Designing a minibinder against a bacterial response regulatory domain

An aspartate on a strand, with more aspartates in the neighbouring loops, marks the binding site on this target, a response regulatory domain-containing protein from Betaproteobacteria. The binder is a helical protein of 78 residues. All structures and outcomes here are computed predictions, untested by experiment.

Target: MMDVEKILAETSNYADDATIASLPPLNVGDKTVFFTDDSVVARKQIQKTLEALGLKSMFATNGREAWQELQKVAARADVLHQPVKDYIQLILTDVEMPEMDGYVLTRNIKGDARFAGIPVLMHSSLSSDANQQMGRSVGVDEYVPKFEPLKLAEVLSRLLSASNPA

Starting binder: SRRERFNALLARALIAFRNWDGEDDITPADVALFKEFIRLADANVPGFGYGTAKAIRELAAILSYRIDQQEERERAAQ

Modelled complex:
């Protein structure tokens, strides 16, 4: 039987490169998105989309790694007497991840005052009412469908432009 | 069985996906194949481990998006 995971990881035909290449840069200044997803396919498309929009990024490959990296950023920000939101302006997380899923990660972020004011987006199919109810209970700010670069760009444009006063 | 039907459909969808270059329009035959795969993958992915089940859902999401875009372009061209 063919290995679905390997086939997806080895192909580039999923990326929708033409749509991504047509995305206008956001022109919002020096903004960084932290994203996490254990899928190579999802991370590659997110990365390409963020680059097309002119955004910097950091990433992790599961919820536990993501939480560890975010805590390192917060510790450095504390040493420099700066808020974390000066370094990371938006967090994008997958729902299903090993070690720590996106809901537990979001609960950790929202429960830590150092991350106050940073929107947390859940990158998902949005097909389950139970998942959306769980997201609301842990403080997810918005859901964005996976593998739709135009939709991701639209949400990022809105949220990052609103947070960038002249 | 439902499982056997889904496995056969998945194999056909994977072959068609690997053969598609990602740039040309998806052929009408492959659109029909992918739509049936998407419908069954959304109904619940039977009997796969976590990584495989997630990859199946990701393939279905990718194909659904690309078909929707293609159909919008076709509609706009009419």
């Amino acid at each position: 039987m063919m290995d679905v995971e390997k086939i997806l990881a080895e192909t580039s035909n999923y990326a929708d490169d033409a749509t991504i290449a047509s995305l206008p840069p956001l022109n919002v200044g020096d903004k960084t998105v932290f994203f996490t997803d254990d899928s190579v396919v999802a991370r590659k498309q997110i990365q390409k989309t963020l680059e097309a929009l002119g955004l910097k990024s950091m990433f992790a490959t599961n919820g536990r790694e993501a939480w560890q990296e975010l805590q390192k950023v917060a510790a450095r920000a504390d040493v420099l007497h700066q808020p974390v939101k000066d370094y990371i302006q938006l967090i994008l997380t997958d729902v299903e991840m090993p070690e720590m899923d996106g809901y537990v990660l979001t609960r950790n972020i929202k429960g830590d005052a150092r991350f106050a004011g940073i929107p947390v987006l859940m990158h998902s199919s949005l097909s389950s009412d139970a998942n959306q109810q769980m997201g609301r209970s842990v403080g997810v700010d918005e859901y964005v469908p996976k593998f739709e670069p135009l939709k991701l760009a639209e949400v990022l444009s809105r949220l990052l432009s609103a947070s960038n006063p002249a | 069985s439902r499982r056997e039907r889904f496995n056969a459909l998945l194999a056909r969808a994977l072959i068609a996906f690997r053969n598609w270059d990602g740039e040309d329009d998806i052929t009408p035959a492959d659109v029909a194949l992918f739509k049936e795969f998407i419908r069954l993958a959304d109904a619940n992915v039977p009997g796969f481990g976590y990584g495989t089940a997630k990859a199946i859902r990701e393939l279905a999401a990718i194909l659904s998006y690309r078909i929707d875009q293609q159909e919008e372009r076709e509609r706009a061209a009419q």

Each mutant is made from the running best and compared with it. Mutations always refer to the binder.

1. Is the interaction with the target likely to be reinforced by K54A? No, it is likely to be severely undermined, and the starting design stays. K54, in helix 3, forms salt bridges with the target's D37, D38 and D94 and hydrogen-bonds to its E96 backbone. Alanine has neither the charge nor the reach for this, and the model finds no reliable placement for the mutant.

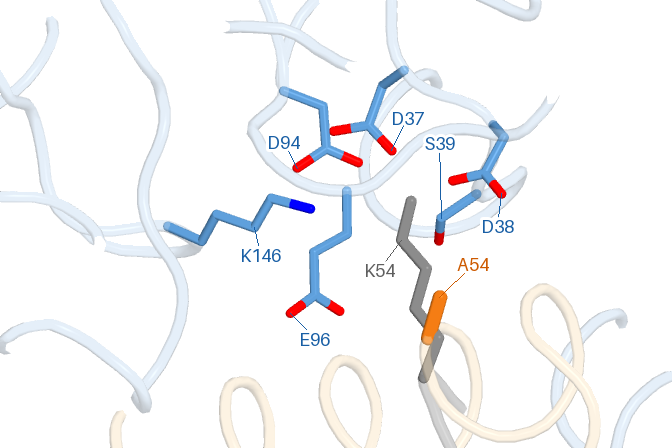
K54A beside the target's D37, D38 and D94, with the old side chain gray, the new one orange and target residues blue. In every panel, a dashed line is a polar contact in that particular model; the text goes by what most predictions agree on, which may be fewer bonds.

2. After A11V/I15V/A55F/A61S, how well does this binder bind? Probably far less well, so the set is dropped. In helix 1, A11 grazes the target's M2 and I15 rests against it. In helix 3, A55 lies against the target's V4 and E5, and A61 against its F147. The mutant has no dependable binding mode. Phenylalanine may be too bulky for position 55, but no mutation is tested alone.

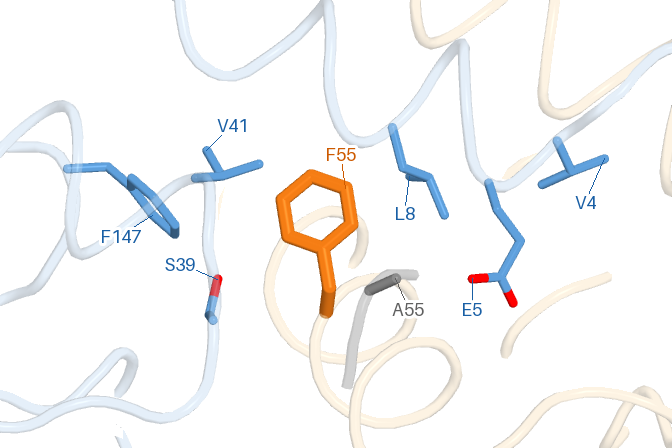
A55F with the target's V4, E5 and L8.

3. How does A11S/F17Y/A61S/D68R alter the way the binder recognises the target? Recognition is predicted to improve, and this becomes the running best. Y17, in helix 1, retains phenylalanine's contacts while adding packing against the target's I7 and hydrogen bonds to its T11 and Y14 backbone. In helix 3, R68 forms a salt bridge with the target's E148, where aspartate had no lasting contact. Both serines only brush the target. Y17 and R68 are plausible contributors, though neither is isolated.

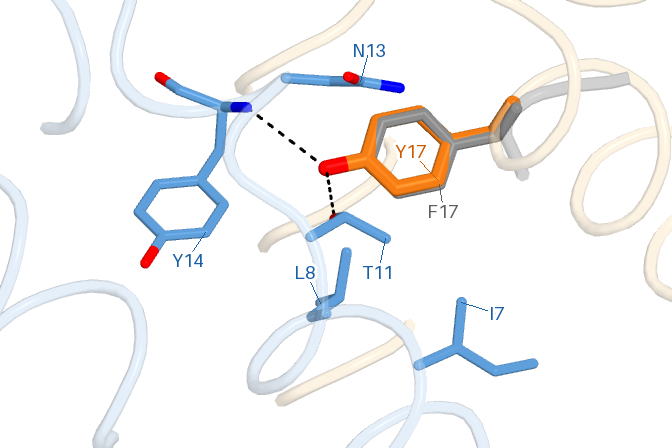
F17Y among the target's I7, L8, T11, N13 and Y14.

4. What is the expected binding outcome of K54N relative to the running best? Binding is likely to be heavily impaired, and lysine stays. Asparagine can hydrogen-bond but is short and neutral, and as with alanine, no reliable complex emerges. The target's aspartate cluster appears to need a long, positively charged partner.

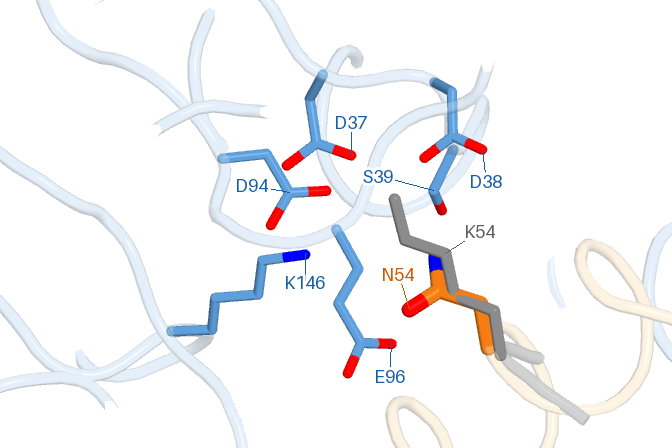
K54N facing the target's D37, D38, D94 and E96.

5. Is L59E likely to reinforce the interaction? No, it likely weakens it greatly and is discarded. L59, in helix 3, sits against the target's L8, whereas glutamate only skims its L8, T11 and Y14. The binder's Y17 also loses its packing with the target's I7 and L8. A charge seems poorly suited to this hydrophobic patch.

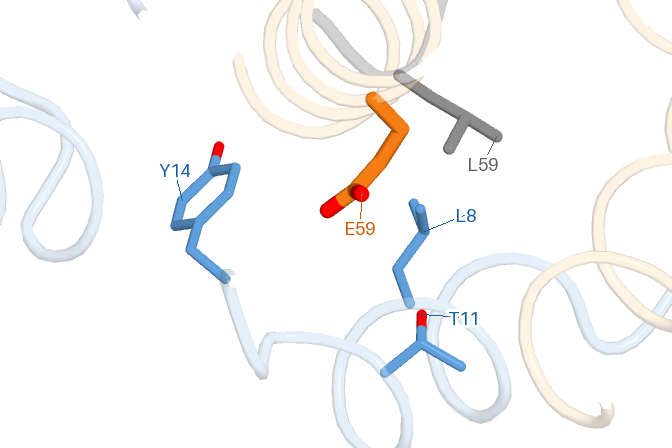
L59E near the target's L8, T11 and Y14.

6. How well does the binder bind after L10V/L14Q/W20L/R57M? Probably much less well, and the running best stands. In helix 1, L10 touches the target's V4, and L14 covers its M2, V4 and I7. The loop residue W20 contacts the target's N13, and R57 in helix 3 pairs with its E96. The mutant cannot be placed with confidence. Lost hydrophobic packing and lost charge could both matter.

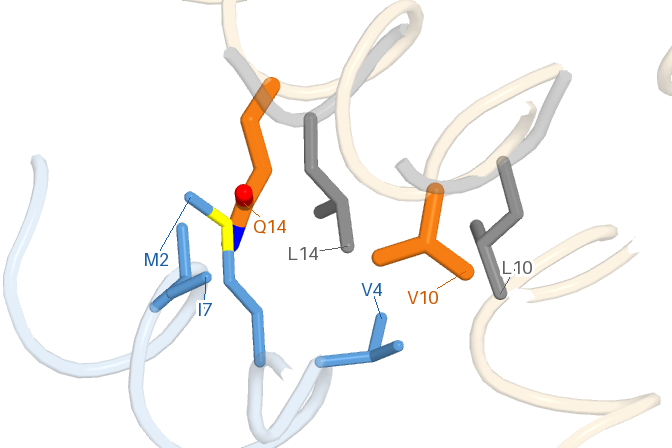
L14Q and L10V, overlaid on the earlier design's pose, with the target's M2, V4 and I7.

7. What does D24T/P46K do to recognition of the target? It is predicted to improve recognition, and both mutations are kept. Position 24 lies in a loop and position 46 in helix 2. Neither has a lasting target contact before or after, so the contacts do not explain the gain.

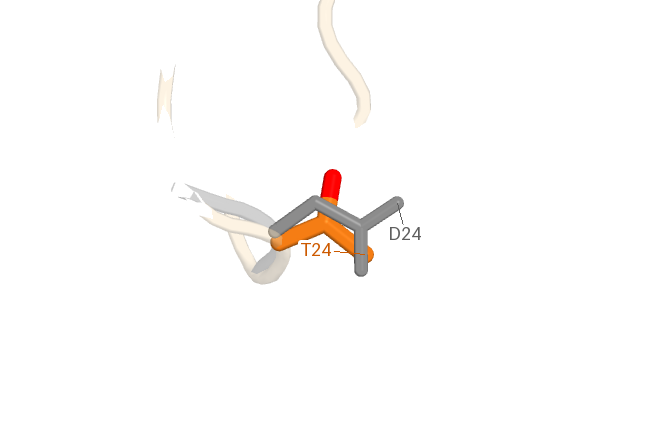
D24T, with no target residue close enough to draw.

8. Relative to the running best, what binding outcome is expected of T27P? Binding is likely improved, and the proline is carried forward. This loop position stays clear of the target, but contacts shift elsewhere. The binder's R18 gains packing with the target's E10, and its T52 with V4, while its L10 loosens from V4. Its Y17 trades a hydrogen bond to the target's T11 for one to the L8 backbone. Proline may help by stiffening the loop.

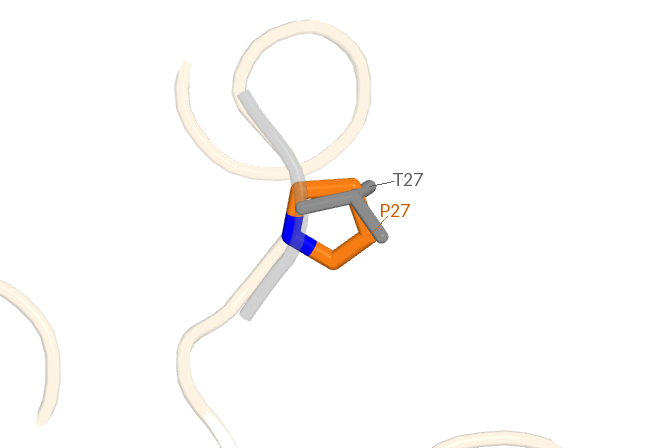
T27P, with no target residue near enough to show.

9. Is the interaction likely to be strengthened by R57S? No, it is likely undermined, so arginine stays. R57 reaches from helix 3 to form a salt bridge with the target's E96, while the short, neutral serine makes no lasting contact. Losing that charge pair probably accounts for the decline, although the contacts gained with T27P also revert.

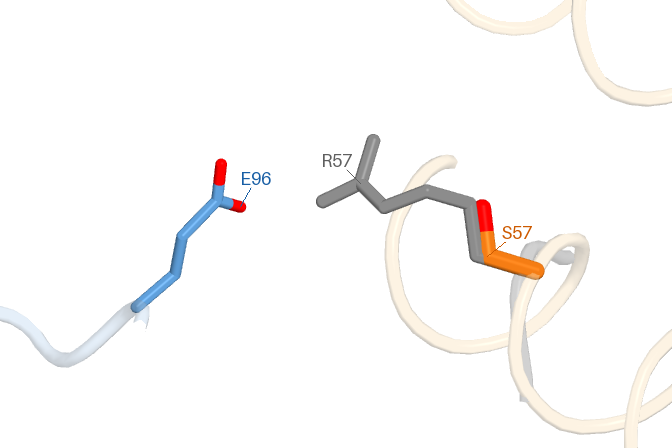
R57S beside the target's E96.

10. After Y65F, how well does this binder bind? Probably less well than before, and tyrosine is retained. Y65, in helix 3, hydrogen-bonds to the target's D16 and lies against its D16, F147, E148 and P149. Phenylalanine keeps most of this packing, exchanging the target's F147 for T19, but cannot make the hydrogen bond. The hydroxyl therefore appears useful.

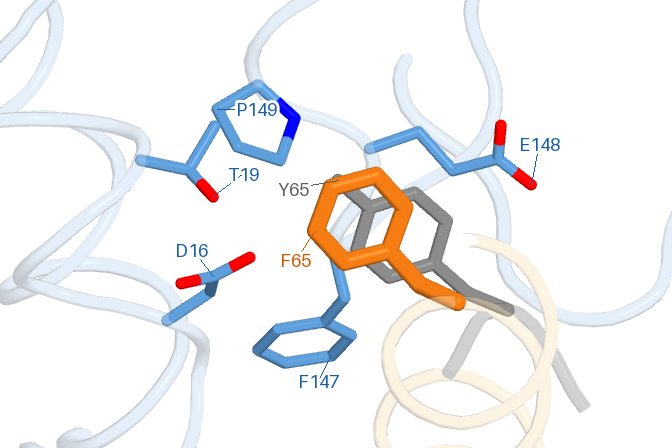
Y65F among the target's D16, T19, F147, E148 and P149.

11. How does D30N alter recognition? Recognition is predicted to worsen, and the mutation is dropped. It removes a negative charge from helix 2, but neither side chain steadily touches the target, so the contacts leave the loss unexplained.

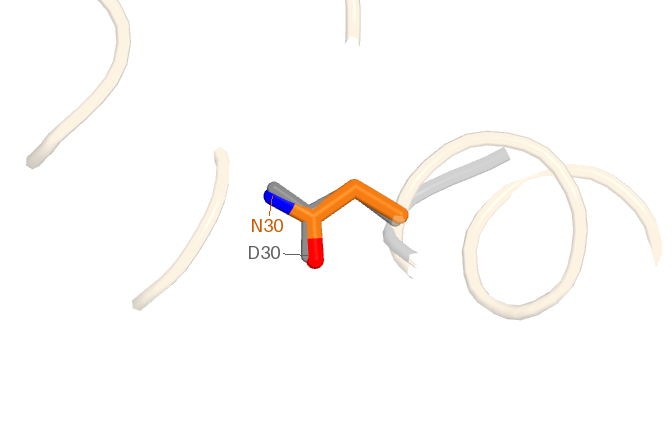
D30N, with no target residue within drawing range.

12. What is the expected outcome of E23K/Y65F against the running best? Binding is likely impaired, and neither mutation is kept. E23K reverses a loop charge that has no target partner before or after. F65 again lacks the hydrogen bond to the target's D16 and now packs only against its E148 and P149. The result fits that of Y65F alone.

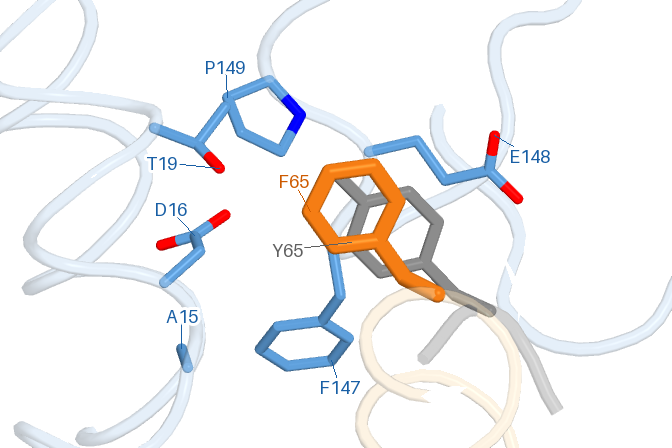
Y65F with the target's D16, F147, E148 and P149.

13. Does Y17L/R18K seem likely to reinforce the interaction? No, a large loss is predicted, and the pair is discarded. In helix 1, L17 settles against the target's T11 and Y14, giving up tyrosine's hydrogen bonds and its packing with I7, L8 and N13. K18 still touches the target's I7 but loses arginine's salt bridge to E10. The binder's W20 and G22 also release the target's N13. Either mutation could be responsible.

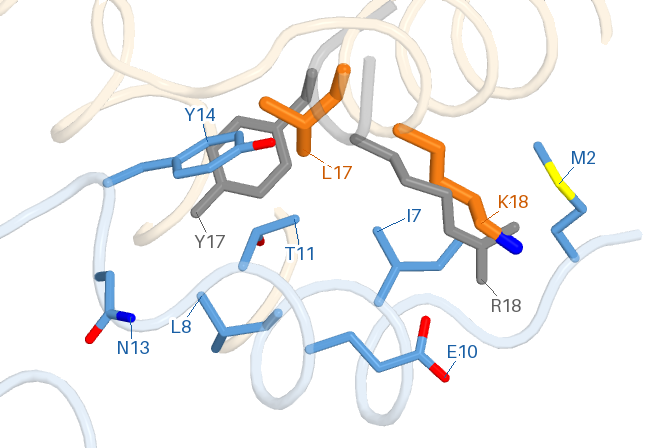
Y17L and R18K near the target's I7, L8, E10, N13 and Y14.

14. How well does the binder bind with S1G/Y65F? Probably far less well, so the running best holds. The binder's first residue makes no lasting target contact in either form. F65 once more loses the target's D16 and F147, and the binder's R18 loses its salt bridge to the target's E10. The drop exceeds that of Y65F alone, though glycine's part in it is unclear.

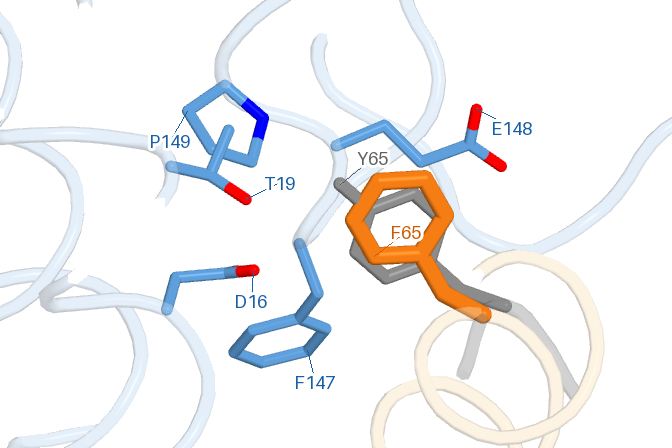
Y65F near the target's D16, T19, F147, E148 and P149.

15. How does L10F/I15A/Y17M/I56F change recognition of the target? Recognition is expected to worsen sharply, and the set is dropped. In helix 1, F10 gains packing with the target's M1 and V4, but A15 hardly reaches its M2. M17 keeps the target's I7 while losing L8 and N13. In helix 3, F56 only grazes the target's V4, which isoleucine packed against. The losses may outweigh the gains, but no single cause can be assigned.

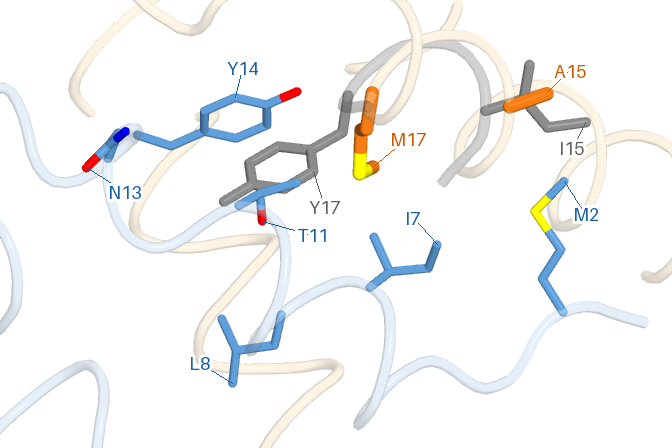
Y17M and I15A with the target's M2, I7, L8 and N13.

The overall best is mutant 8, which carries A11S/F17Y/D24T/T27P/P46K/A61S/D68R. It is predicted to bind far better than the starting design, with a confidently modelled interface.

Final binder: SRRERFNALLSRALIAYRNWDGETDIPPADVALFKEFIRLADANVKGFGYGTAKAIRELASILSYRIRQQEERERAAQ

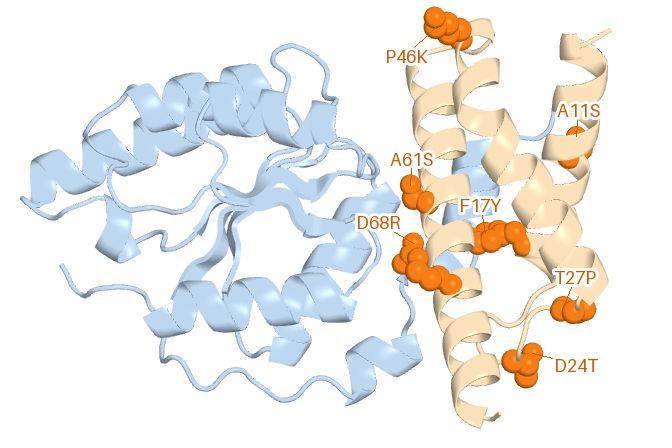
The final complex, with the target pale blue, the binder pale orange and side chains that differ from the start as orange spheres.

The predictions favor a binder that meets this target's acidic residues with long, positive side chains: K54 for the target's D37, D38 and D94, and R57 for its E96. They also favor hydrophobic L59 against the target's L8, and Y65 with its hydroxyl directed at the target's D16. Each of these preferences rests on a single-mutation comparison.

Evidence from combined mutations is less direct. It favors Y17 along the target's I7, L8 and N13, R18 for its E10, and R68 for its E148, with aliphatic L14, I15 and I56 and small A55 over the target's M2, V4 and I7 patch. Away from the interface, the predictions favor P27, D30 and the T24/K46 pair. They argue against short, neutral residues at binder positions 54 and 57, a negative charge at 59, and removal of the hydroxyl at 65.